The target is an Immunity MXAN-0049 protein domain-containing protein from Bacillales.

Target sequence: MRFYKLLMDDSDDRDVVAHCIDTKGFEQYELSEGKYIHNWNSEITFYFDPKEAEKLTDYLANNLGWFIVSERFKAILEEVDSGIQYLPVNVVNKGENKILKGFSVANILNVVDALNLEHSDYSVFELDGERIYSIKKYALCKEAIQSKHIIKLKGDEIPIFISEELRELIEKNNITGFDFLEVKVI

Starting minibinder: SEPLIKIKLSKNKEILIYSEEELKEFLEELKKMSGEDREIIIDLLKKAYEKNPKFREILKRIFE

Modelled complex:
């Protein structure tokens, strides 16, 4: 069984990096926690300048670090997992003043207690009894990830991990904007 | 006394911060650091800011 940490592909500097200045009252970190969002504002808007970049990837790079997905990537995710909340956003080409619909933040709600700290290489920040981890080398518990395809880890909720099956679907359908780092499964 | 913040970089390397004033001094010293330890500390601080409301309040007070 193989699982991967999902990475942003930053190897092509012509890929769009979209920028949002006004989050309409949402804090940047609220979409990193794996919690359902109530009262989303679908008018939240990301901008790019076509003079600075050319390609809108299916995993859209952005200044907030949100997991923004194209409509076609959303369709693939919906086939494999029902634990994702899709939060529409606008993407605006500044050169044409045109709103591109179909992009959403994919809020992964499947937070799994799968982090195997004993076999992981990590550092810790502790404040008021709460521990925050920086994991250099991830190890995941095999039993905890059975039949799962896209998850967050309880205790380190920012990164996203995917199954080999989902990685293969991404590659088969030429979904762009990703890189993958294989992690240990024990 | 108990530290306000504890950062464990490895089994034998940890940083203890006992006050908000010491945290401010530490953040200034972090600018002078380089290498893997600096990158690890920055990652921890970013995650702590995103997950811990108390840490956010502390940073607001320090940089007011």
């Amino acid at each position: 069984m193989r699982f991967y940490k999902l990475l942003m592909d930053d190897s092509d500097d012509r890929d769009v990096v979209a920028h949002c200045i006004d989050t309409k009252g949402f804090e940047q970190y609220e979409l990193s926690e794996g919690k359902y969002i109530h009262n989303w504002n679908s008018e939240i808007t990301f901008y790019f300048d076509p003079k600075e970049a050319e390609k809108l990837t299916d995993y859209l790079a952005n200044n907030l670090g949100w997991f923004i997905v194209s409509e076609r990537f959303k369709a693939i995710l919906e086939e494999v997992d029902s634990g994702i909340q899709y939060l529409p956003v606008n993407v605006v080409n500044k050169g044409e003043n045109k709103i591109l619909k179909g992009f959403s933040v994919a809020n992964i709600l499947n937070v799994v207690d799968a982090l195997n700290l004993e076999h992981s290489d990590y550092s810790v920040f502790e404040l008021d009894g709460e521990r925050i981890y920086s994991i250099k080398k991830y190890a995941l518990c095999k039993e905890a990830i059975q039949s799962k395809h896209i998850i967050k880890l309880k205790g380190d909720e920012i990164p996203i991990f995917i199954s080999e099956e989902l990685r293969e679907l991404i590659e088969k359908n030429n979904i762009t904007g990703f890189d993958f780092l294989e992690v240990k499964v024990i | 006394s108990e530290p306000l913040i504890k950062i464990k970089l490895s089994k034998n390397k940890e940083i203890l911060i006992y006050s908000e004033e010491e945290l401010k001094e530490f953040l200034e010293e972090l600018k002078k650091m380089s290498g893997e330890d600096r990158e690890i500390i920055i990652d921890l601080l970013k995650k702590a800011y995103e997950k811990n409301p108390k840490f956010r309040e502390i940073l607001k007070r320090i940089f007011e």

All structures and outcomes here are a model's predictions about the interface, and none is a laboratory measurement.

## Variant 1

What happens when the starting binder, our first template, receives D43->F + K51->M?

Predicted binding is reduced. Both mutations sit in helix 2. Binder D43 hydrogen-bonds to target S134, whereas phenylalanine only rests against it. M51 touches target I158 instead of I132 and cannot keep lysine's salt bridge to E157. Losing these polar links probably outweighs the new nonpolar contact, and the template stays.

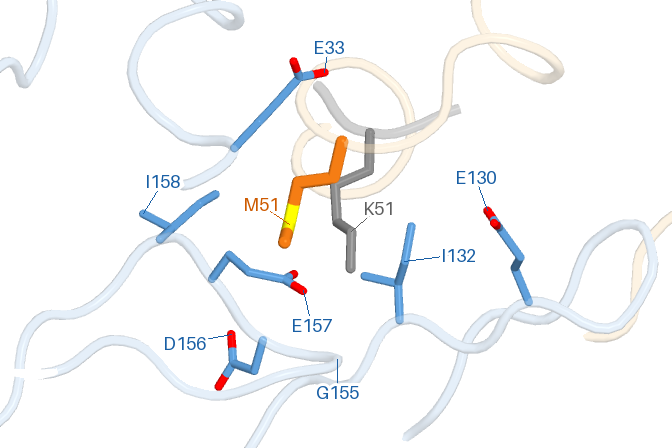
K51->M near target I132, E157 and I158, with the old side chain gray, the new one orange and target residues blue. In every panel, a dashed line is a polar contact in that particular model; some don't hold up in repeat predictions, and the text doesn't count them.

## Variant 2

How does the binder fare with L4->A + I5->F + L45->I + L59->M?

The set is predicted to stabilize the complex and becomes the template. In binder strand 1, F5 keeps isoleucine's contacts with target F125 and L127, perhaps suiting that nonpolar patch better with its ring. A4 and I45 only graze the target, and position 59 stays clear of it. Binder K51 gains a hydrogen bond to the backbone of target G155. No single mutation can be credited.

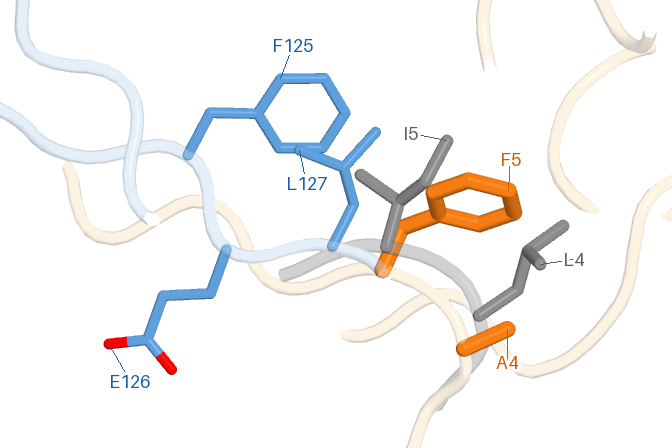
I5->F and L4->A beside target F125, E126 and L127.

## Variant 3

What does K6->Y + A48->F do?

The variant is much less likely to bind, by the model, and is dropped. Y6 preserves the strand's backbone hydrogen bonding with target E126. In helix 2, A48 lies against target F125, while F48 also reaches L127, E130 and I132. Binder K51 meanwhile loses target I132 and G155, suggesting that the ring crowds a site suited to something small.

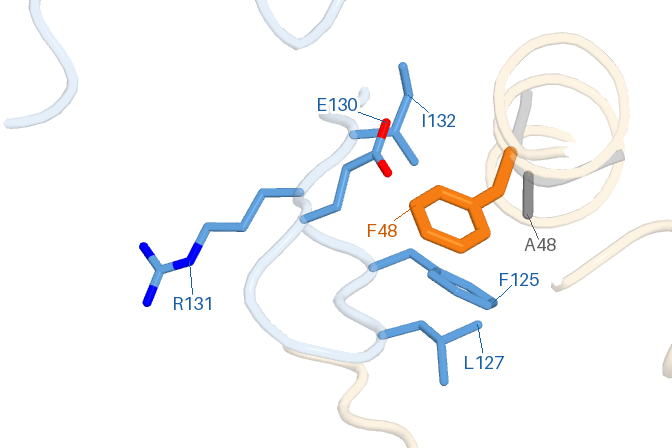
A48->F among target F125, L127, E130 and I132.

## Variant 4

Where does A4->H + K8->E + A48->G + K51->S lead?

Predicted binding falls sharply, so the template stands. Binder position 4 remains peripheral. E8 keeps its backbone pairing with target V124 but brings a negative charge near E126. G48 loses target F125, and S51 gives up lysine's links to G155 and E157. Shortening these helix 2 residues plausibly leaves the interface underfilled, and glycine may also loosen the helix.

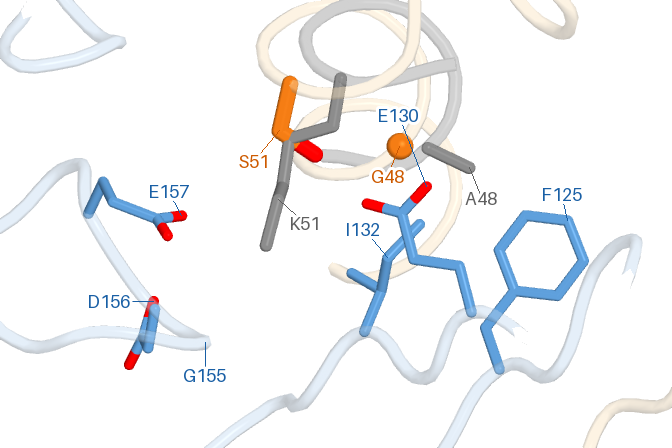
K51->S and A48->G near target F125, I132, G155 and E157.

## Variant 5

What is the effect of S10->N + K11->E + P53->K?

Predicted binding is improved, and all three mutations carry forward. Neither the binder's loop positions 10 and 11 nor position 53 in helix 3 has a lasting target contact, before or after. Elsewhere, binder Y49, E50 and K51 gain contacts with target Y29, S32 and I158, respectively, while binder R56 loses a hydrogen bond to Y29. The effect seems indirect, and its cause is unclear.

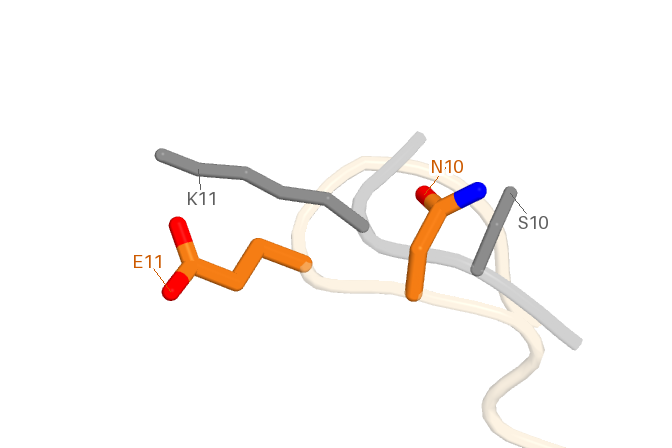
S10->N and K11->E, with no target residue close enough to draw.

## Variant 6

How does the template respond to A4->G + I7->V + Y49->F + N52->G?

These mutations are predicted to destabilize the complex greatly and are discarded. Binder V7 and F49 retain their partners, target F125 and Y29, and position 4 stays marginal. The clearest loss is in the binder's loop, where N52 touches target L127 and hydrogen-bonds to E130, and glycine does neither. Binder E50 and K54 also lose contacts, so added flexibility may unsettle this region.

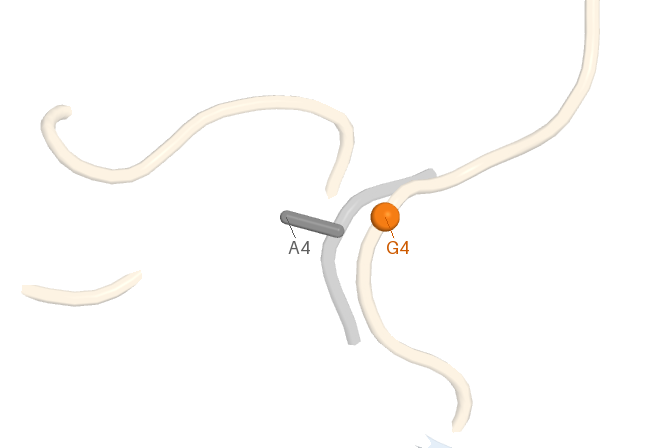
A4->G, with no target residue near enough to show.

## Variant 7

What follows from K47->G + A48->E + N52->P + R56->A?

Binding becomes far less likely, and the model cannot place the binder reliably, so the template is kept. There, binder K47 and R56 form salt bridges with target D156 and E27, N52 bonds to target E130, and A48 meets target F125 and L127. The mutations remove those polar groups and put a charge at a nonpolar site, any of which could contribute.

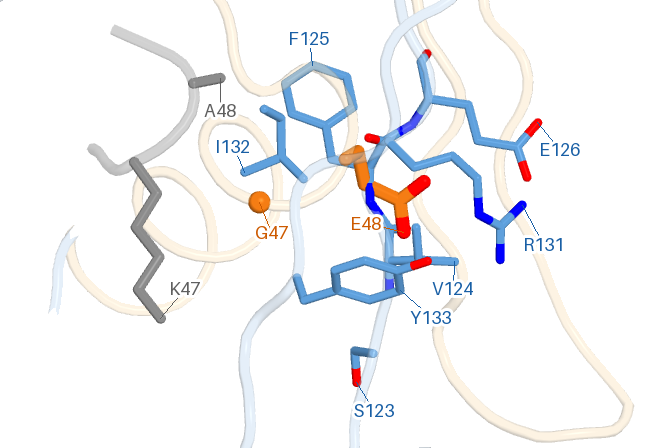
K47->G and A48->E, laid onto the template's pose, near target F125, I132 and Y133.

## Variant 8

How does I40->Q + K47->M + Y49->W + R56->V compare?

Predicted binding is strongly reduced, and nothing carries forward. Binder position 40 skims the target either way. M47 keeps target I158 but loses lysine's salt bridge to D156 and hydrogen bond to the Y133 backbone. W49 and V56 both lose target Y29, and the bridge to E27 disappears. These acidic target residues appear to favor positively charged partners.

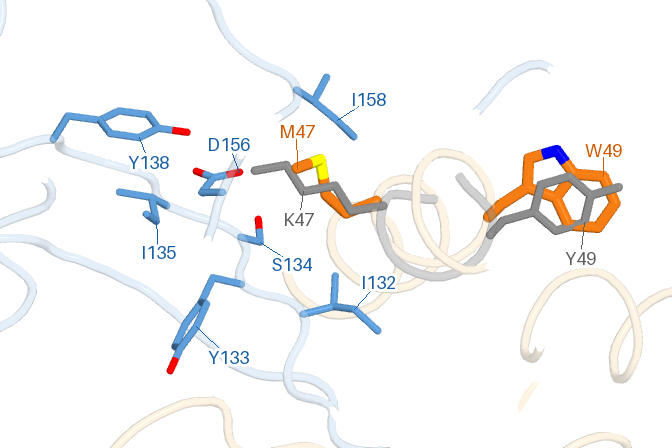
K47->M and Y49->W, with target Y133, D156 and I158.

## Variant 9

What comes of L44->N + I45->F + K47->Y + E50->W, all in helix 2?

The model rates this variant less likely to bind, and it is set aside. Binder L44 nestles among target S123, V124, F125, Y133 and S134, whereas N44 only touches F125 and hydrogen-bonds to S123. Y47 trades the salt bridge with target D156 for a hydrogen bond. F45 meets target F125 and W50 spreads onto S32 and G65, but these gains apparently fail to compensate.

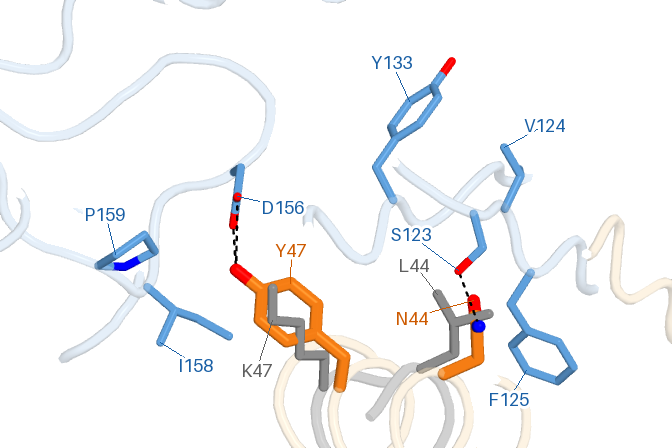
K47->Y and L44->N near target S123, F125, D156 and I158.

## Variant 10

What results from I7->V + I40->T?

Predicted binding is essentially unchanged, and the template remains. Binder V7 reaches target F125 just as isoleucine does, and T40, like I40, only brushes the surface around target S123 and S134. Both positions seem to tolerate modest trimming, which also makes I7->V an unlikely main cause of the drop in variant 6.

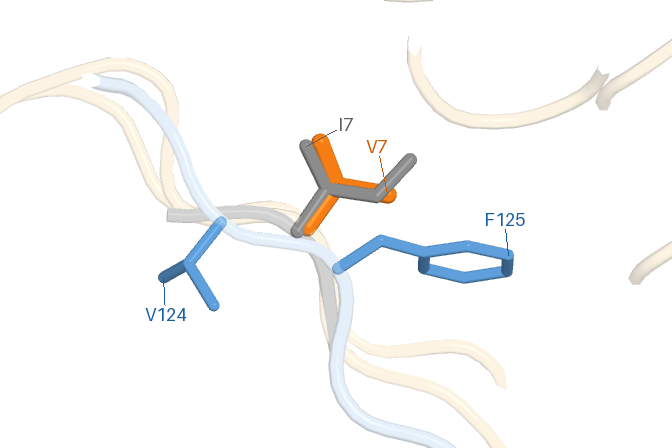
I7->V beside target V124 and F125.

## Variant 11

How does the complex take A4->Y + L44->K?

It is predicted to be severely destabilized, with no dependable binding arrangement, and the pair is rejected. Binder A4 sits at the fringe, whereas L44 fills the site around target F125 and Y133. Burying lysine's charge there is the likelier problem, although tyrosine's effect is not tested separately.

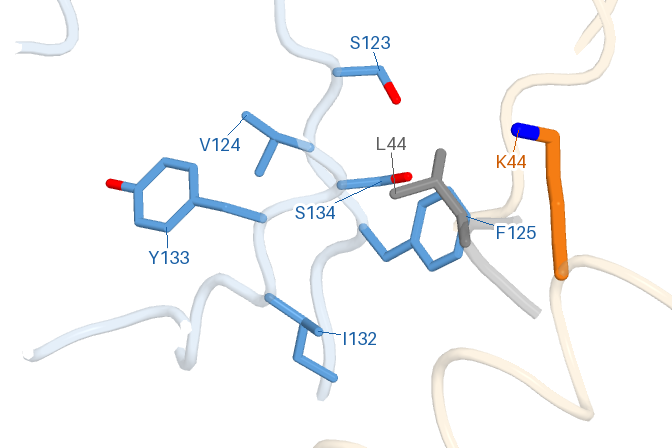
L44->K near target V124, F125, Y133 and S134.

## Variant 12

What does the model make of L44->A + E50->D + F55->L?

It finds binding much less likely, so the template holds. Of leucine's partners, A44 retains only target F125. The shorter D50 keeps target Y29 but loses S32 and I158. In helix 3, F55 covers target F125 and L127, while L55 merely grazes L127. Binder K8 also loses its backbone pairing with target V124, suggesting that a hollowed core disturbs the strand.

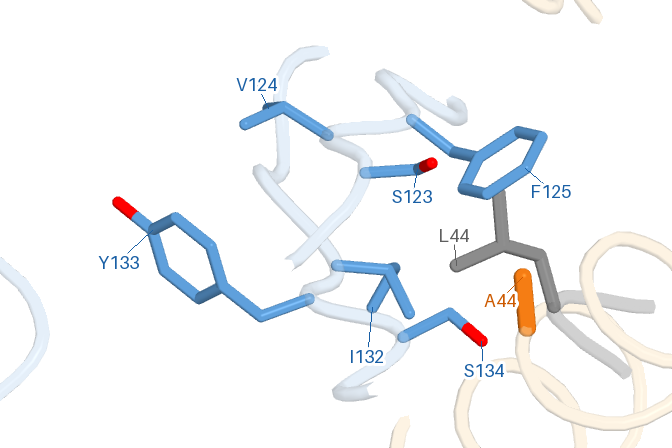
L44->A facing target S123, V124, F125 and Y133.

## Variant 13

What happens with K6->S + L44->I + I45->T?

Predicted binding drops steeply, and these mutations are left behind. Binder S6 keeps the backbone pairing with target E126 but loses lysine's additional contact with it. I44 retains all of leucine's partners and adds target I132, while T45 loses a faint touch on F125. Binder D43, Y49 and E50 each shed a contact. Branching near the backbone may strain helix 2, but the contacts do not readily explain so large a fall.

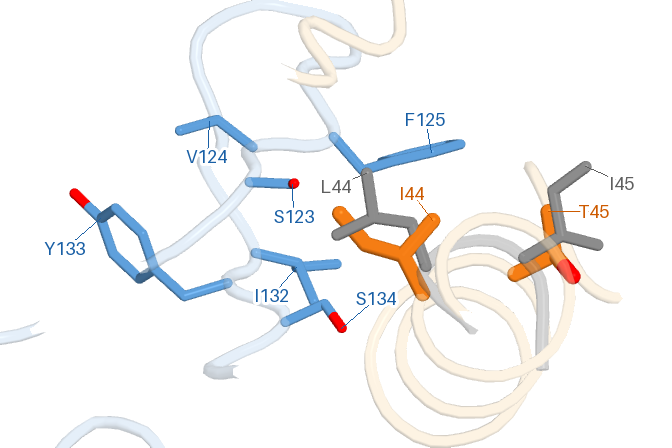
L44->I and I45->T near target F125, I132 and Y133.

## Variant 14

How does the binder do with K8->E + K51->Q?

Predicted binding improves, making this the new template. Binder E8 keeps its backbone pairing with target V124 and adds a salt bridge to R131, despite the like-charged E126 nearby. Q51 gives up lysine's salt bridge but lies along target D156, E157 and I158, hydrogen-bonding to the E157 backbone. Binder R56 gains a bridge to target E33, while binder K47 loses its bond to target Y133. Either mutation may be responsible, and the loss in variant 4 probably reflects the mutations accompanying E8 there.

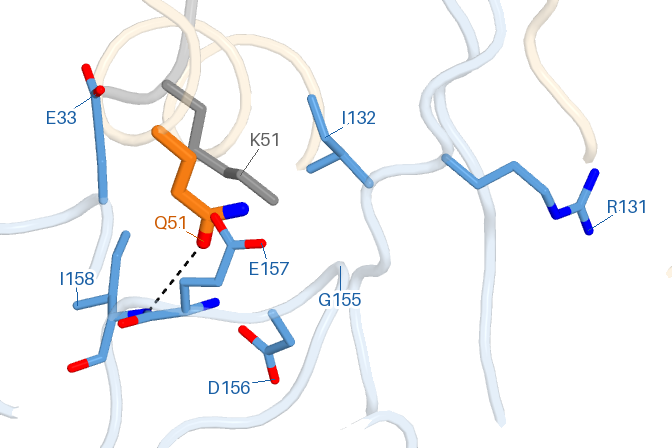
K51->Q beside target D156, E157 and I158.

## Variant 15

What is the result of A4->L + I40->A + L44->Q + K47->S?

The complex is predicted to be far less stable, and the template is retained. Binder L4 stays peripheral, A40 loses target K136, and S47 swaps contact with target S134 for a hydrogen bond to the Y133 backbone. Q44 hydrogen-bonds to target S123 and the backbone of V124, F125 and I132. Such bonds may not repay the cost of stripping water from a polar group at this site.

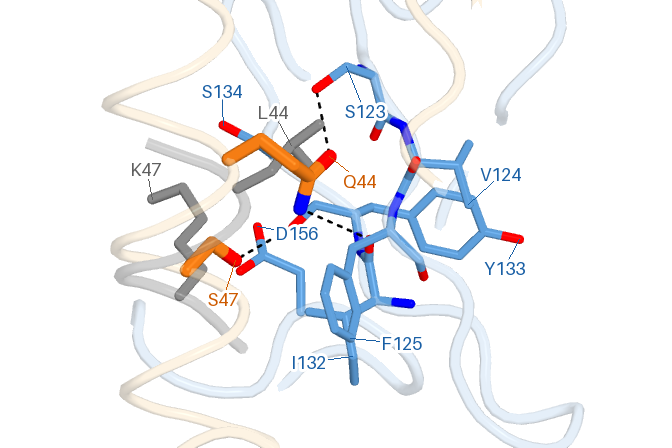
L44->Q and K47->S among target S123, V124, F125, I132 and Y133.

## What the predictions favor

The best design is variant 14, which also carries the mutations of variants 2 and 5. Its modelled interface is confident, and its predicted binding is far better than the starting binder's.

Final sequence: SEPAFKIELNENKEILIYSEEELKEFLEELKKMSGEDREIIIDLIKKAYEQNKKFREIMKRIFE

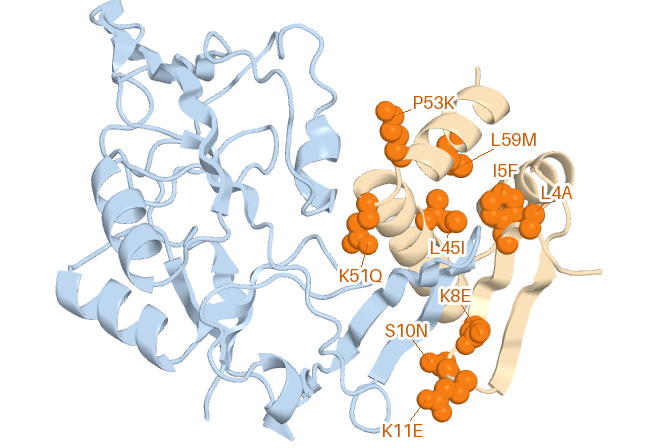
The final complex, with the target pale blue, the binder pale orange and side chains that differ from the start as orange spheres.

The predictions favor a binder strand whose positions 6 and 8 pair with the backbone of target E126 and V124, alongside nonpolar cover for target F125 and L127. Binder F5, I7, L44, I45, A48 and F55 supply that cover. Leucine suits position 44 and alanine position 48, since every variant replacing either fares worse, though always with other mutations present. Position 7 accepts valine.

Around this core, the model prefers polar partners: binder E8 for target R131, E36 for K136, D43 for S134, N52 for E130, and R56 for E27 and E33. It also favors keeping binder K47, with Y49 and E50 against target Y29 and a long polar residue such as glutamine at 51. The changes to avoid, by these predictions, are polar or charged groups at 44, bulk or charge at 48, glycine at 48 or 52, and nonpolar replacements for the charged rim.